Student: The target is a DUF1843 domain-containing protein from a Hyphomicrobiales bacterium. The site is a mostly helical surface, plus a loop near the start of the chain.

Its sequence is: MPRAFDPETVKIIALAYDSAWHEIEAASAKPMSPAQRTKASAELTKHLLAAVEGGERDPDKLRLIALESMKTK

The starting binder is a nanobody: QVQLQESGGGSVQAGGSLKLSCAASGRTSSIRAMGWFRQAPGQDREFVATIFNGGLILYADSVKGRFTISRDNAKNTGYLQMNSLKPEDTAVYYCAAVVAINGNPRNLDVYWGQGTQVTVSS

The two are predicted to dock like this:
């Protein structure tokens, strides 16, 4: 089946992504370089989308999953 | 409050290209993501693409490689470049914006444009 995101799922992704990104930036002592931002965004996206594809729809759980994956890098 | 105005729709032959624009006005600093959905007659509204603050971009599998979403933050305008158009891309295309309510990133809503018709003939 093709990937399909209804508007509510897009909103949940936006919420989880935005709050996870905010925490990453707040934890940084200095602003990330463009390369660091691109890499961090790609890693955050990969794990967030995997969780959403697996059926997770709680934005707090999605945020925690995404942040935990960033920590192992 | 955010208002969205689409433009750039029209008719084109298969294989052609169109570029859609979505101009946002009002409290545009509250926008967290901009995206496109489409609706063909007799079908539900279908996800096409979304670009999020921070750079995340998502595409539906059916348009990946053919469509490119982008955003110009200075103009508060999102774009959808549609290449290699096919008759099955025929639909009304809706711009959508995910907006933080009262500056609260945990309280989001979706605002919609009125839609723009894209017709791809064989």
């Amino acid at each position: 089946m093709p990937r399909a995101f209804d508007p509510e799922t897009v909103k949940i992704i936006a919420l989880a992504y935005d709050s996870a990104w905010h925490e990453i930036e707040a934890a940084s002592a200095k602003p990330m370089s463009p390369a660091q931002r691109t890499k961090a965004s790609a890693e955050l996206t990969k794990h967030l989308l995997a969780a959403v594809e697996g059926g997770e729809r709680d934005p707090d759980k999605l945020r925690l999953i995404a942040l935990e994956s960033m920590k192992t890098k | 409050q955010v208002q969205l105005q689409e433009s750039g729709g029209g008719s084109v032959q298969a294989g052609g290209s169109l570029k859609l624009s979505c101009a946002a006005s009002g409290r545009t600093s509250s926008i967290r993501a901009m995206g496109w959905f489409r609706q063909a007659p007799g079908q539900d509204r279908e996800f096409v693409a979304t670009i999020f603050n921070g750079g995340l971009i998502l595409y539906a599998d059916s348009v990946k490689g053919r469509f490119t979403i982008s955003r110009d933050n200075a103009k508060n305008t999102g774009y959808l470049q549609m290449n290699s158009l096919k008759p099955e891309d025929t639909a009304v295309y809706y711009c959508a914006a995910v907006v933080a309510i009262n500056g609260n990133p945990r309280n989001l809503d979706v605002y919609w444009g009125q839609g723009t018709q894209v017709t791809v003939s064989s």

Tutor: We number each chain sequentially, without an antibody scheme, and every swap is in the binder. All structures and outcomes here are computed predictions, plausible but untested by measurement.

Student: P105, in CDR3, only grazes the target's L15 and D18. True or false: with P105Y, the binder no longer binds as well as the starting design.

Tutor: False; it is predicted to bind just as well. Tyrosine also only grazes those residues, so its ring apparently adds little. The starting design remains the running best.

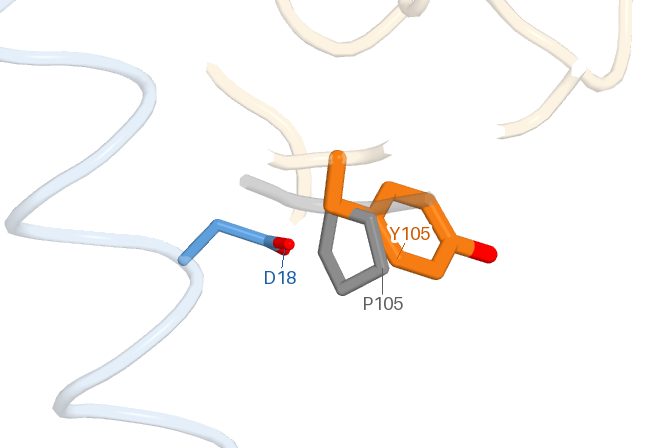
P105Y beside the target's D18, with the old side chain gray, the new one orange and target residues blue. Throughout, dashed lines are the polar contacts of just the one model drawn; only those that persist from model to model count as bonds in the text.

Student: L58, in CDR2, rests against the target's I13 and L49. Would L58F help or hurt the interaction?

Tutor: Hurt, by prediction, so leucine stays. The variant has no reliable modelled pose, which leaves no contacts to interpret. The rigid ring may simply be too bulky here.

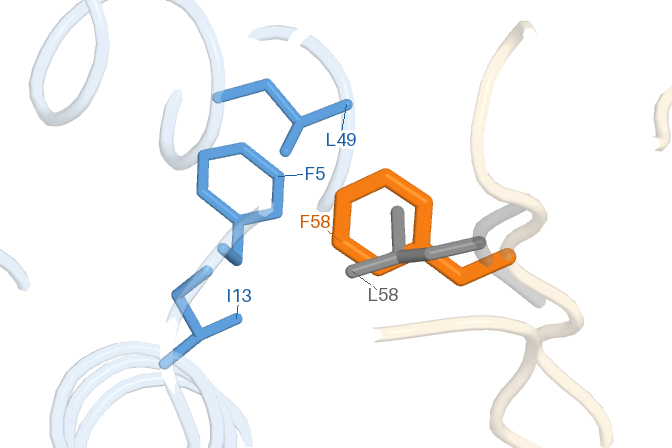
L58F with the target's F5, I13 and L49.

Student: Y59, next door, hardly reaches the target's R3. Would the Y59F variant hurt the binder's grip?

Tutor: No, predicted binding holds steady. Phenylalanine is just as distant from R3, so the lost hydroxyl probably does little at the interface. The swap isn't kept.

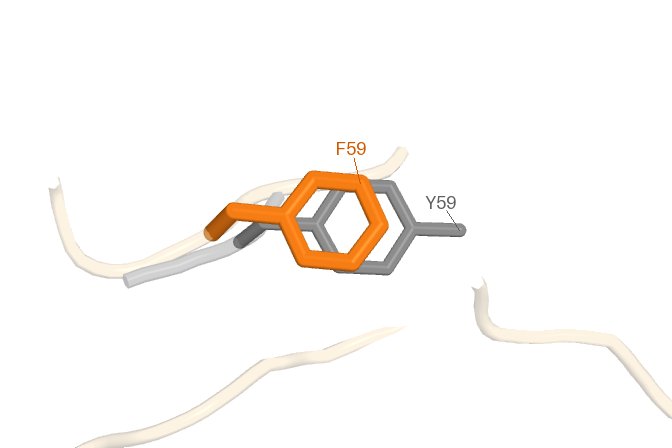
Y59F, with no target residue near enough to be drawn.

Student: G55 in CDR2 skims the target's Y17 and S41. L108 in CDR3 lies against the target's K11, A14 and L15, with a backbone hydrogen bond to K11. Does G55Y/L108G outperform the running best?

Tutor: Yes, it is predicted to outperform, and becomes the running best. Y55 packs against the target's R37, while G108 keeps only the backbone bond. Elsewhere, the binder's R32 settles against the target's D18, but its G54 loses a bond to Y17 and its L58 leaves I13. The tyrosine's added surface could explain the gain, though we can't separate the two swaps.

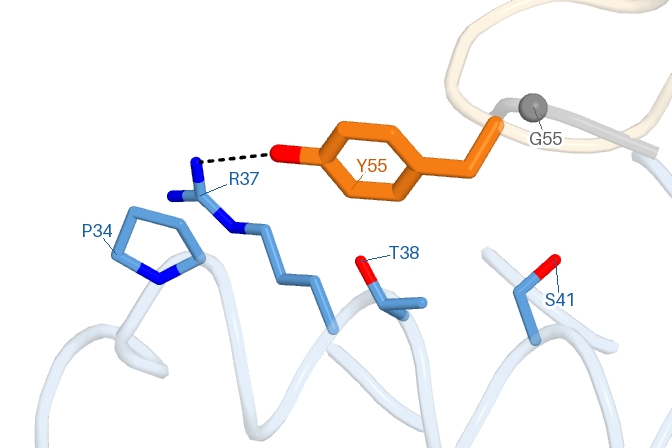
G55Y with the target's P34, R37, T38 and S41.

Student: L56, in CDR2, contacts the target's Y17 and T45. I'm thinking about L56F. Worth it?

Tutor: Probably, yes. A gain in binding is predicted, and we carry it forward. F56 keeps both contacts and adds the target's I13 and L49, so the ring seems to fill a hydrophobic patch spanning two helices. The binder's N53 also gains packing and a hydrogen bond with Y17, and its Y55 reaches the target's T38.

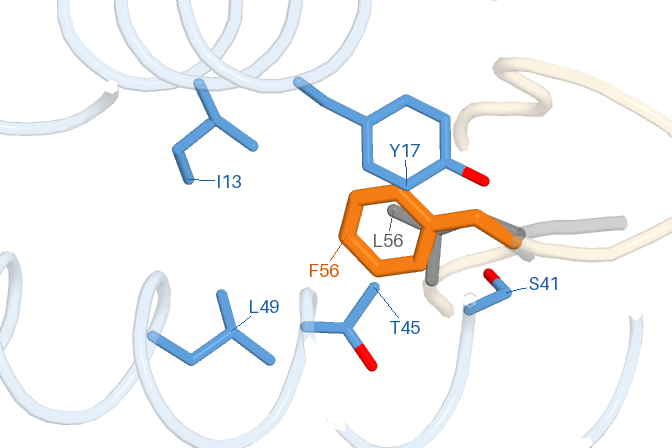
L56F among the target's I13, Y17, S41, T45 and L49.

Student: In CDR3, V98 touches the target's K11 and A14, and V110 touches K11. True or false: with V98F/V110I, the binder no longer binds as well as the running best.

Tutor: False; it is predicted to bind better, so both swaps stay. F98 lies against the target's V10 and K11, and I110 against P7, E8 and K11. Larger hydrophobic side chains probably cover this helix more fully, including the greasy stem of K11, but the credit belongs to the pair.

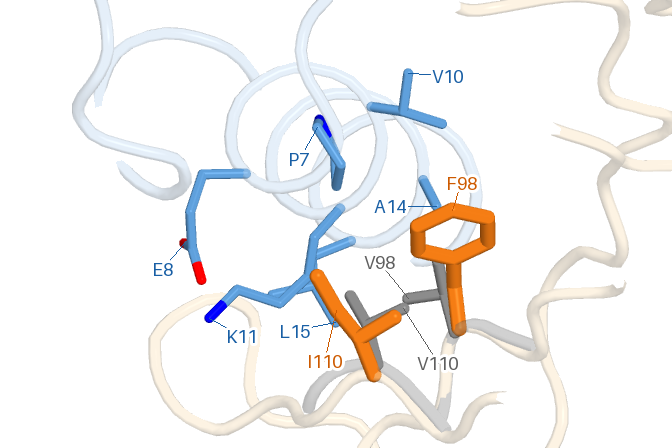
V98F/V110I along the target's P7, E8, V10, K11, A14 and L15.

Student: R32, in CDR1, packs against the target's D18 and forms a salt bridge with it. Would R32S help or hurt?

Tutor: It is predicted to hurt, and is dropped. Serine still touches D18, but the salt bridge is gone, and so small a side chain presumably offers little in return. A new contact between the binder's L58 and the target's F5 doesn't make up for it.

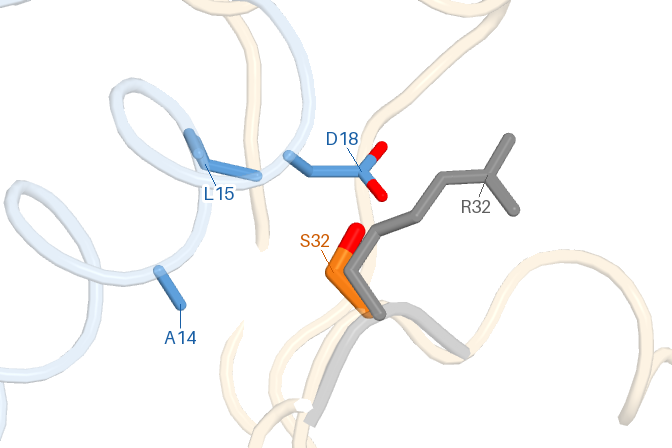
R32S near the target's A14, L15 and D18.

Student: R106, in CDR3, forms salt bridges with the target's D58 and D60 and leans on D60. Would R106S hurt the binder's grip?

Tutor: No, binding is expected to hold steady. Serine hydrogen-bonds to D60, and the binder's G108 regains a backbone bond to the target's K11. Those may compensate, or the salt bridges may be worth little, as is common near solvent. The running best keeps R106.

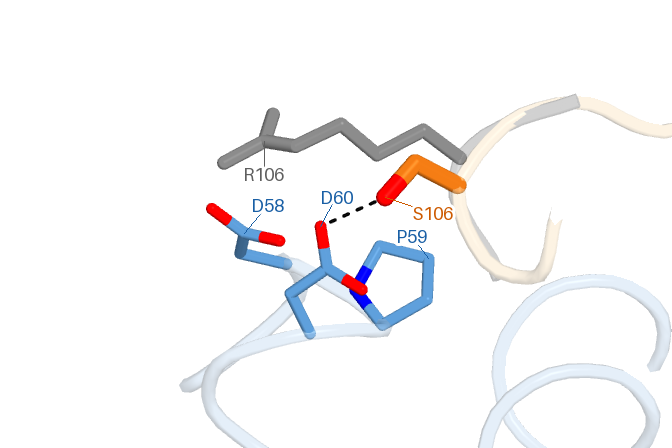
R106S beside the target's D58, P59 and D60.

Student: F98 sits on the target's V10 and K11. Does F98L outperform the running best?

Tutor: No, it is predicted to underperform, so F98 stays. Leucine touches K11, A14 and L15 but misses V10. Despite some gains elsewhere, the binder's F52 loses the target's I13, its N53 loses the bond to Y17, and its R32 packs less on D18. The ring may help seat the whole binder.

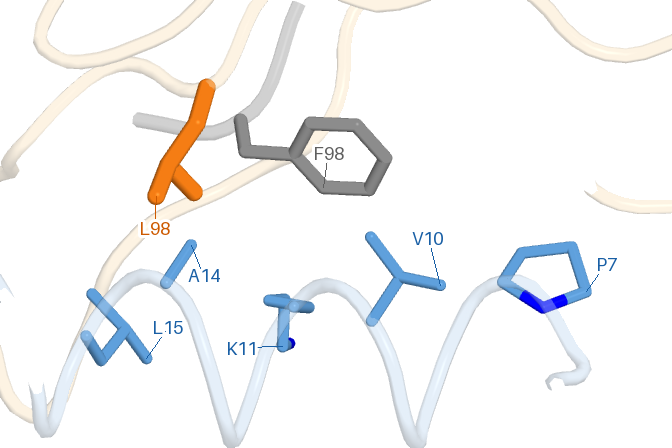
F98L with the target's P7, V10, K11, A14 and L15.

Student: Back to R32, with its packing and salt bridge at the target's D18. Is R32I worth it?

Tutor: Probably, yes. Predicted binding improves, making this the running best. Isoleucine gives up the salt bridge but packs against the target's A14, L15 and D18. So charge isn't essential here. Serine likely suffers because it replaces the bridge with so little, whereas isoleucine supplies hydrophobic contact.

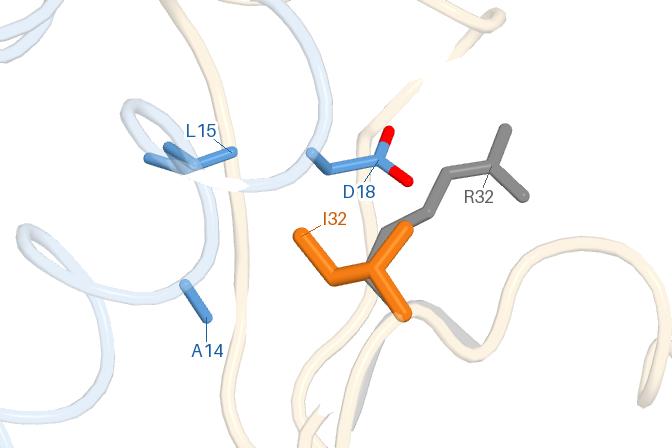
R32I against the target's A14, L15 and D18.

Student: A100, in CDR3, just brushes the target's L15. True or false: with A100I, the binder no longer binds as well as the running best.

Tutor: False; predicted binding is about the same, and alanine stays. Isoleucine does pack against L15, and the contacts don't explain why that brings no benefit.

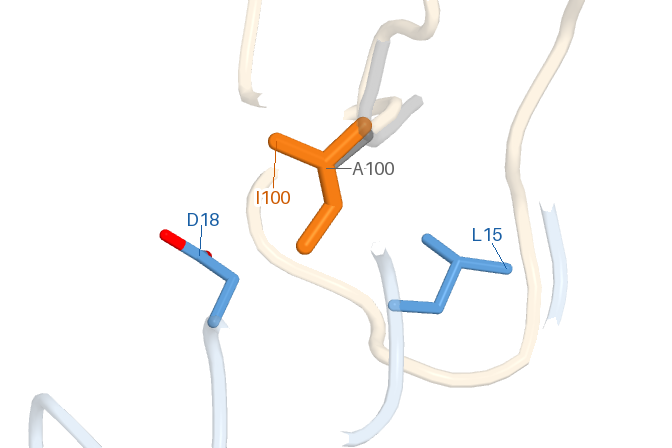
A100I near the target's L15 and D18.

Student: In CDR2, T50 touches the target's V10, and F56 covers its I13, Y17, T45 and L49. Would T50K/F56M help or hurt?

Tutor: Hurt, and badly, the prediction says, so neither is kept. K50 still touches V10, while M56 holds only Y17 and T45. The binder's N53 loses Y17, and its framework F37 loses the target's D6. A charge against a hydrophobic residue and thinner packing could both be costly.

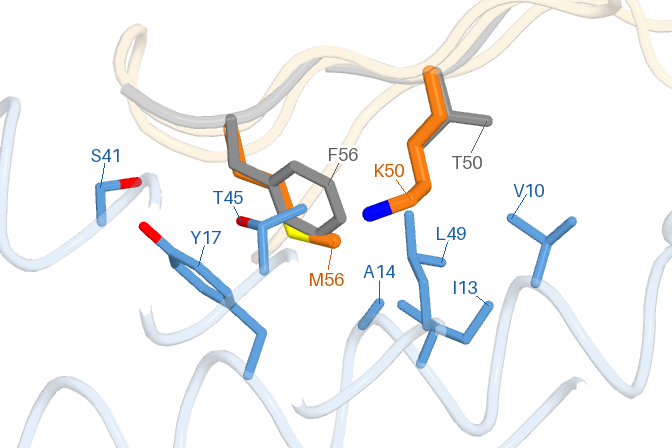
T50K/F56M with the target's V10, I13, A14, Y17, S41, T45 and L49.

Student: F52 in CDR2 lies on the target's I13, A14 and Y17, and I110 on its P7 and K11. Would F52M/I110K hurt the binder's grip?

Tutor: Yes, predicted binding weakens greatly, and we discard it. M52 trades I13 for the target's D18. K110 keeps its packing and forms a salt bridge with the target's E8, but sits near the like charge of K11. The binder's N53 loses Y17, and its F56 loses L49. Either the missing ring or repulsion could be responsible.

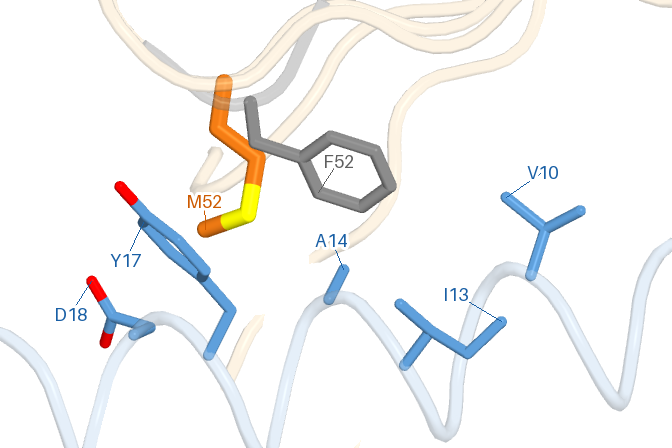
F52M with the target's V10, I13, A14, Y17 and D18.

Student: T50 touches the target's V10. Y55 packs against its R37 and T38, with a backbone hydrogen bond to S41. Does T50W/Y55Q outperform the running best?

Tutor: No, it is predicted to fall far short, and is set aside. W50 still touches V10, and Q55 keeps only the backbone bond. The binder's D109 gains a salt bridge to the target's K11, but its I32 loses A14 and L15, and its F52 loses I13. Tryptophan might wedge the surfaces apart, though the loss of tyrosine may matter too.

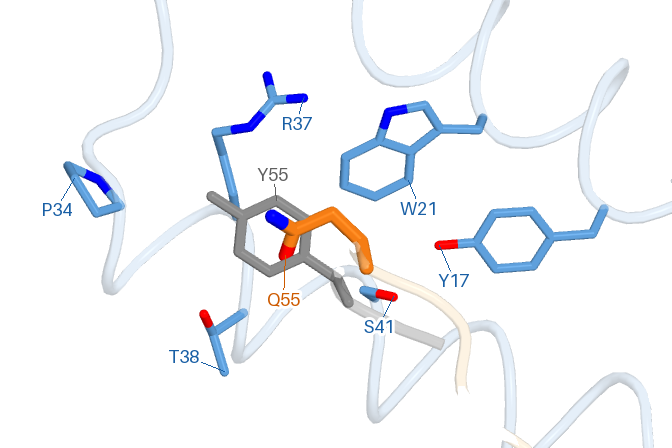
Y55Q with the target's Y17, W21, P34, R37, T38 and S41.

Student: In CDR3, D109 scarcely meets the target's K11, while I110 rests on P7 and K11. Is D109G/I110V worth it?

Tutor: Not for binding; no change is expected, so the running best stands. G109 stays marginal, V110 makes no lasting contact, and the binder's F37 loses the target's V10. This hints that F98 matters more than I110 in their earlier joint gain, unless glycine masks a loss.

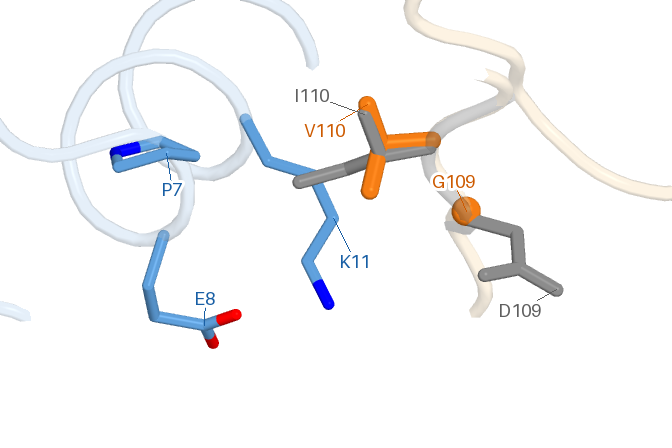
D109G/I110V near the target's P7, E8 and K11.

Student: F56 spans the target's I13, Y17, T45 and L49. True or false: with F56M alone, the binder no longer binds as well as the running best.

Tutor: True, it is predicted to bind less well, so F56 stays. Like the original leucine, methionine reaches only Y17 and T45, suggesting that the ring's breadth matters. The binder's N53 loses Y17, and its Y55 loses the bond to the target's S41. The drop is smaller than with T50K/F56M, so that lysine probably does harm of its own.

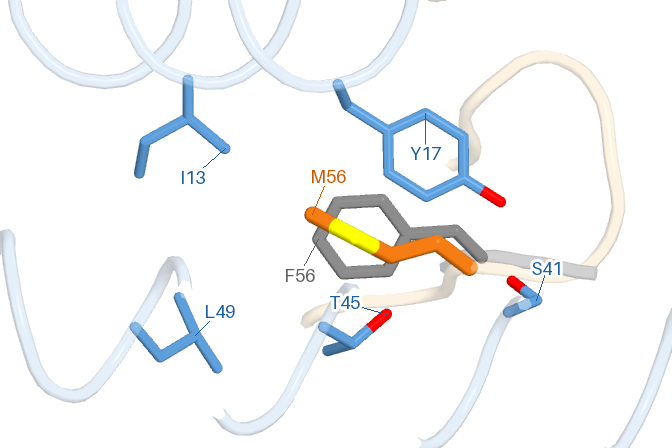
F56M among the target's I13, Y17, S41, T45 and L49.

Student: Y55 engages the target's R37, T38 and S41, and F56 its I13, Y17, T45 and L49. Would Y55G/F56M help or hurt?

Tutor: Hurt, according to the prediction, so both rings remain. G55 only skims Y17 and S41, and M56 again holds just Y17 and T45. The binder's N53 loses Y17, while its G54 regains a backbone bond there, perhaps cushioning the loss. F56M is unfavorable alone, so this doesn't establish what Y55 contributes.

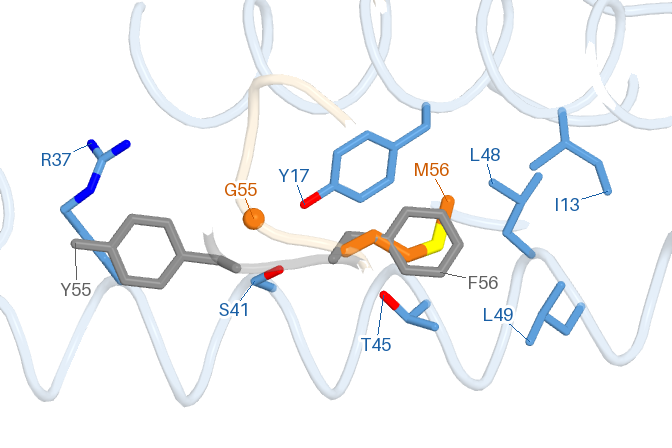
Y55G/F56M with the target's I13, Y17, R37, S41, T45, L48 and L49.

Student: N53, in CDR2, packs against and hydrogen-bonds to the target's Y17, and I110 contacts its P7 and K11. Would N53R/I110E hurt the binder's grip?

Tutor: Yes, a large fall in binding is predicted. R53 leaves Y17 for a salt bridge with the target's D18, E110 sits near the like-charged E8, and the binder's Y55 loses T38 and S41. Repulsion and a disturbed CDR2 are both plausible causes, and neither swap is kept.

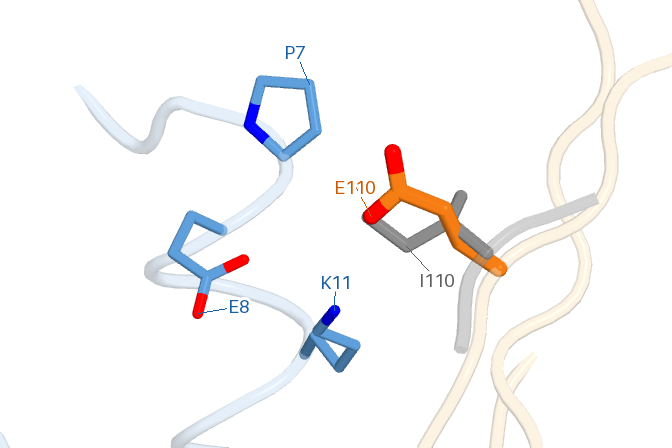
I110E near the target's P7, E8 and K11.

Student: Which design comes out best overall?

Tutor: The one carrying R32I/G55Y/L56F/V98F/L108G/V110I. It has a confidently modelled interface and is predicted to bind far better than the starting design.

Its sequence is: QVQLQESGGGSVQAGGSLKLSCAASGRTSSIIAMGWFRQAPGQDREFVATIFNGYFILYADSVKGRFTISRDNAKNTGYLQMNSLKPEDTAVYYCAAFVAINGNPRNGDIYWGQGTQVTVSS

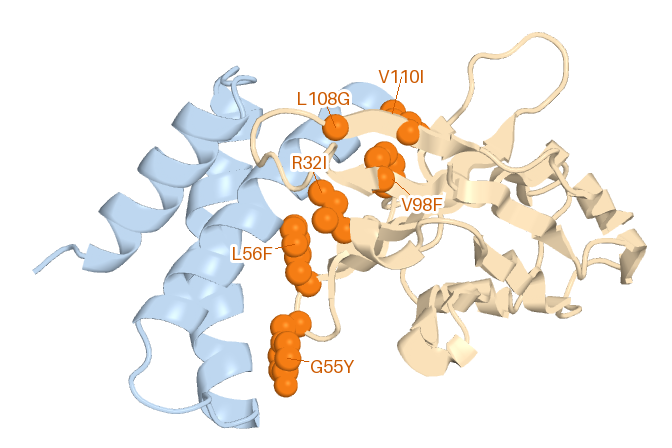
The whole final complex, with the target pale blue, the binder pale orange and side chains that differ from the start as orange spheres.

Student: So what does this target want from a binder?

Tutor: The predictions favor well-fitted hydrophobic packing along its helices. The clearest cases are the binder's F56 across the target's I13, Y17, T45 and L49, its F98 on V10 and K11, and its I32 on A14, L15 and D18. The binder's framework residues F37, F47 and W112 cover the target's F5, D6, P7 and V10.

They also favor keeping the binder's aromatic F52 and Y55, polar N53, compact T50 and an uncharged residue at 110, although that evidence comes from paired swaps. Binder positions 59, 100, 105 and 106 tolerate the swaps tried.

They argue against phenylalanine at binder position 58, serine at 32, and giving up the rings at 56 or 98. More tentatively, avoid charge or bulk at 50, and either charge at 110, where the target's E8 and K11 sit side by side. A new salt bridge is no assurance of better predicted binding when packing is lost along the way.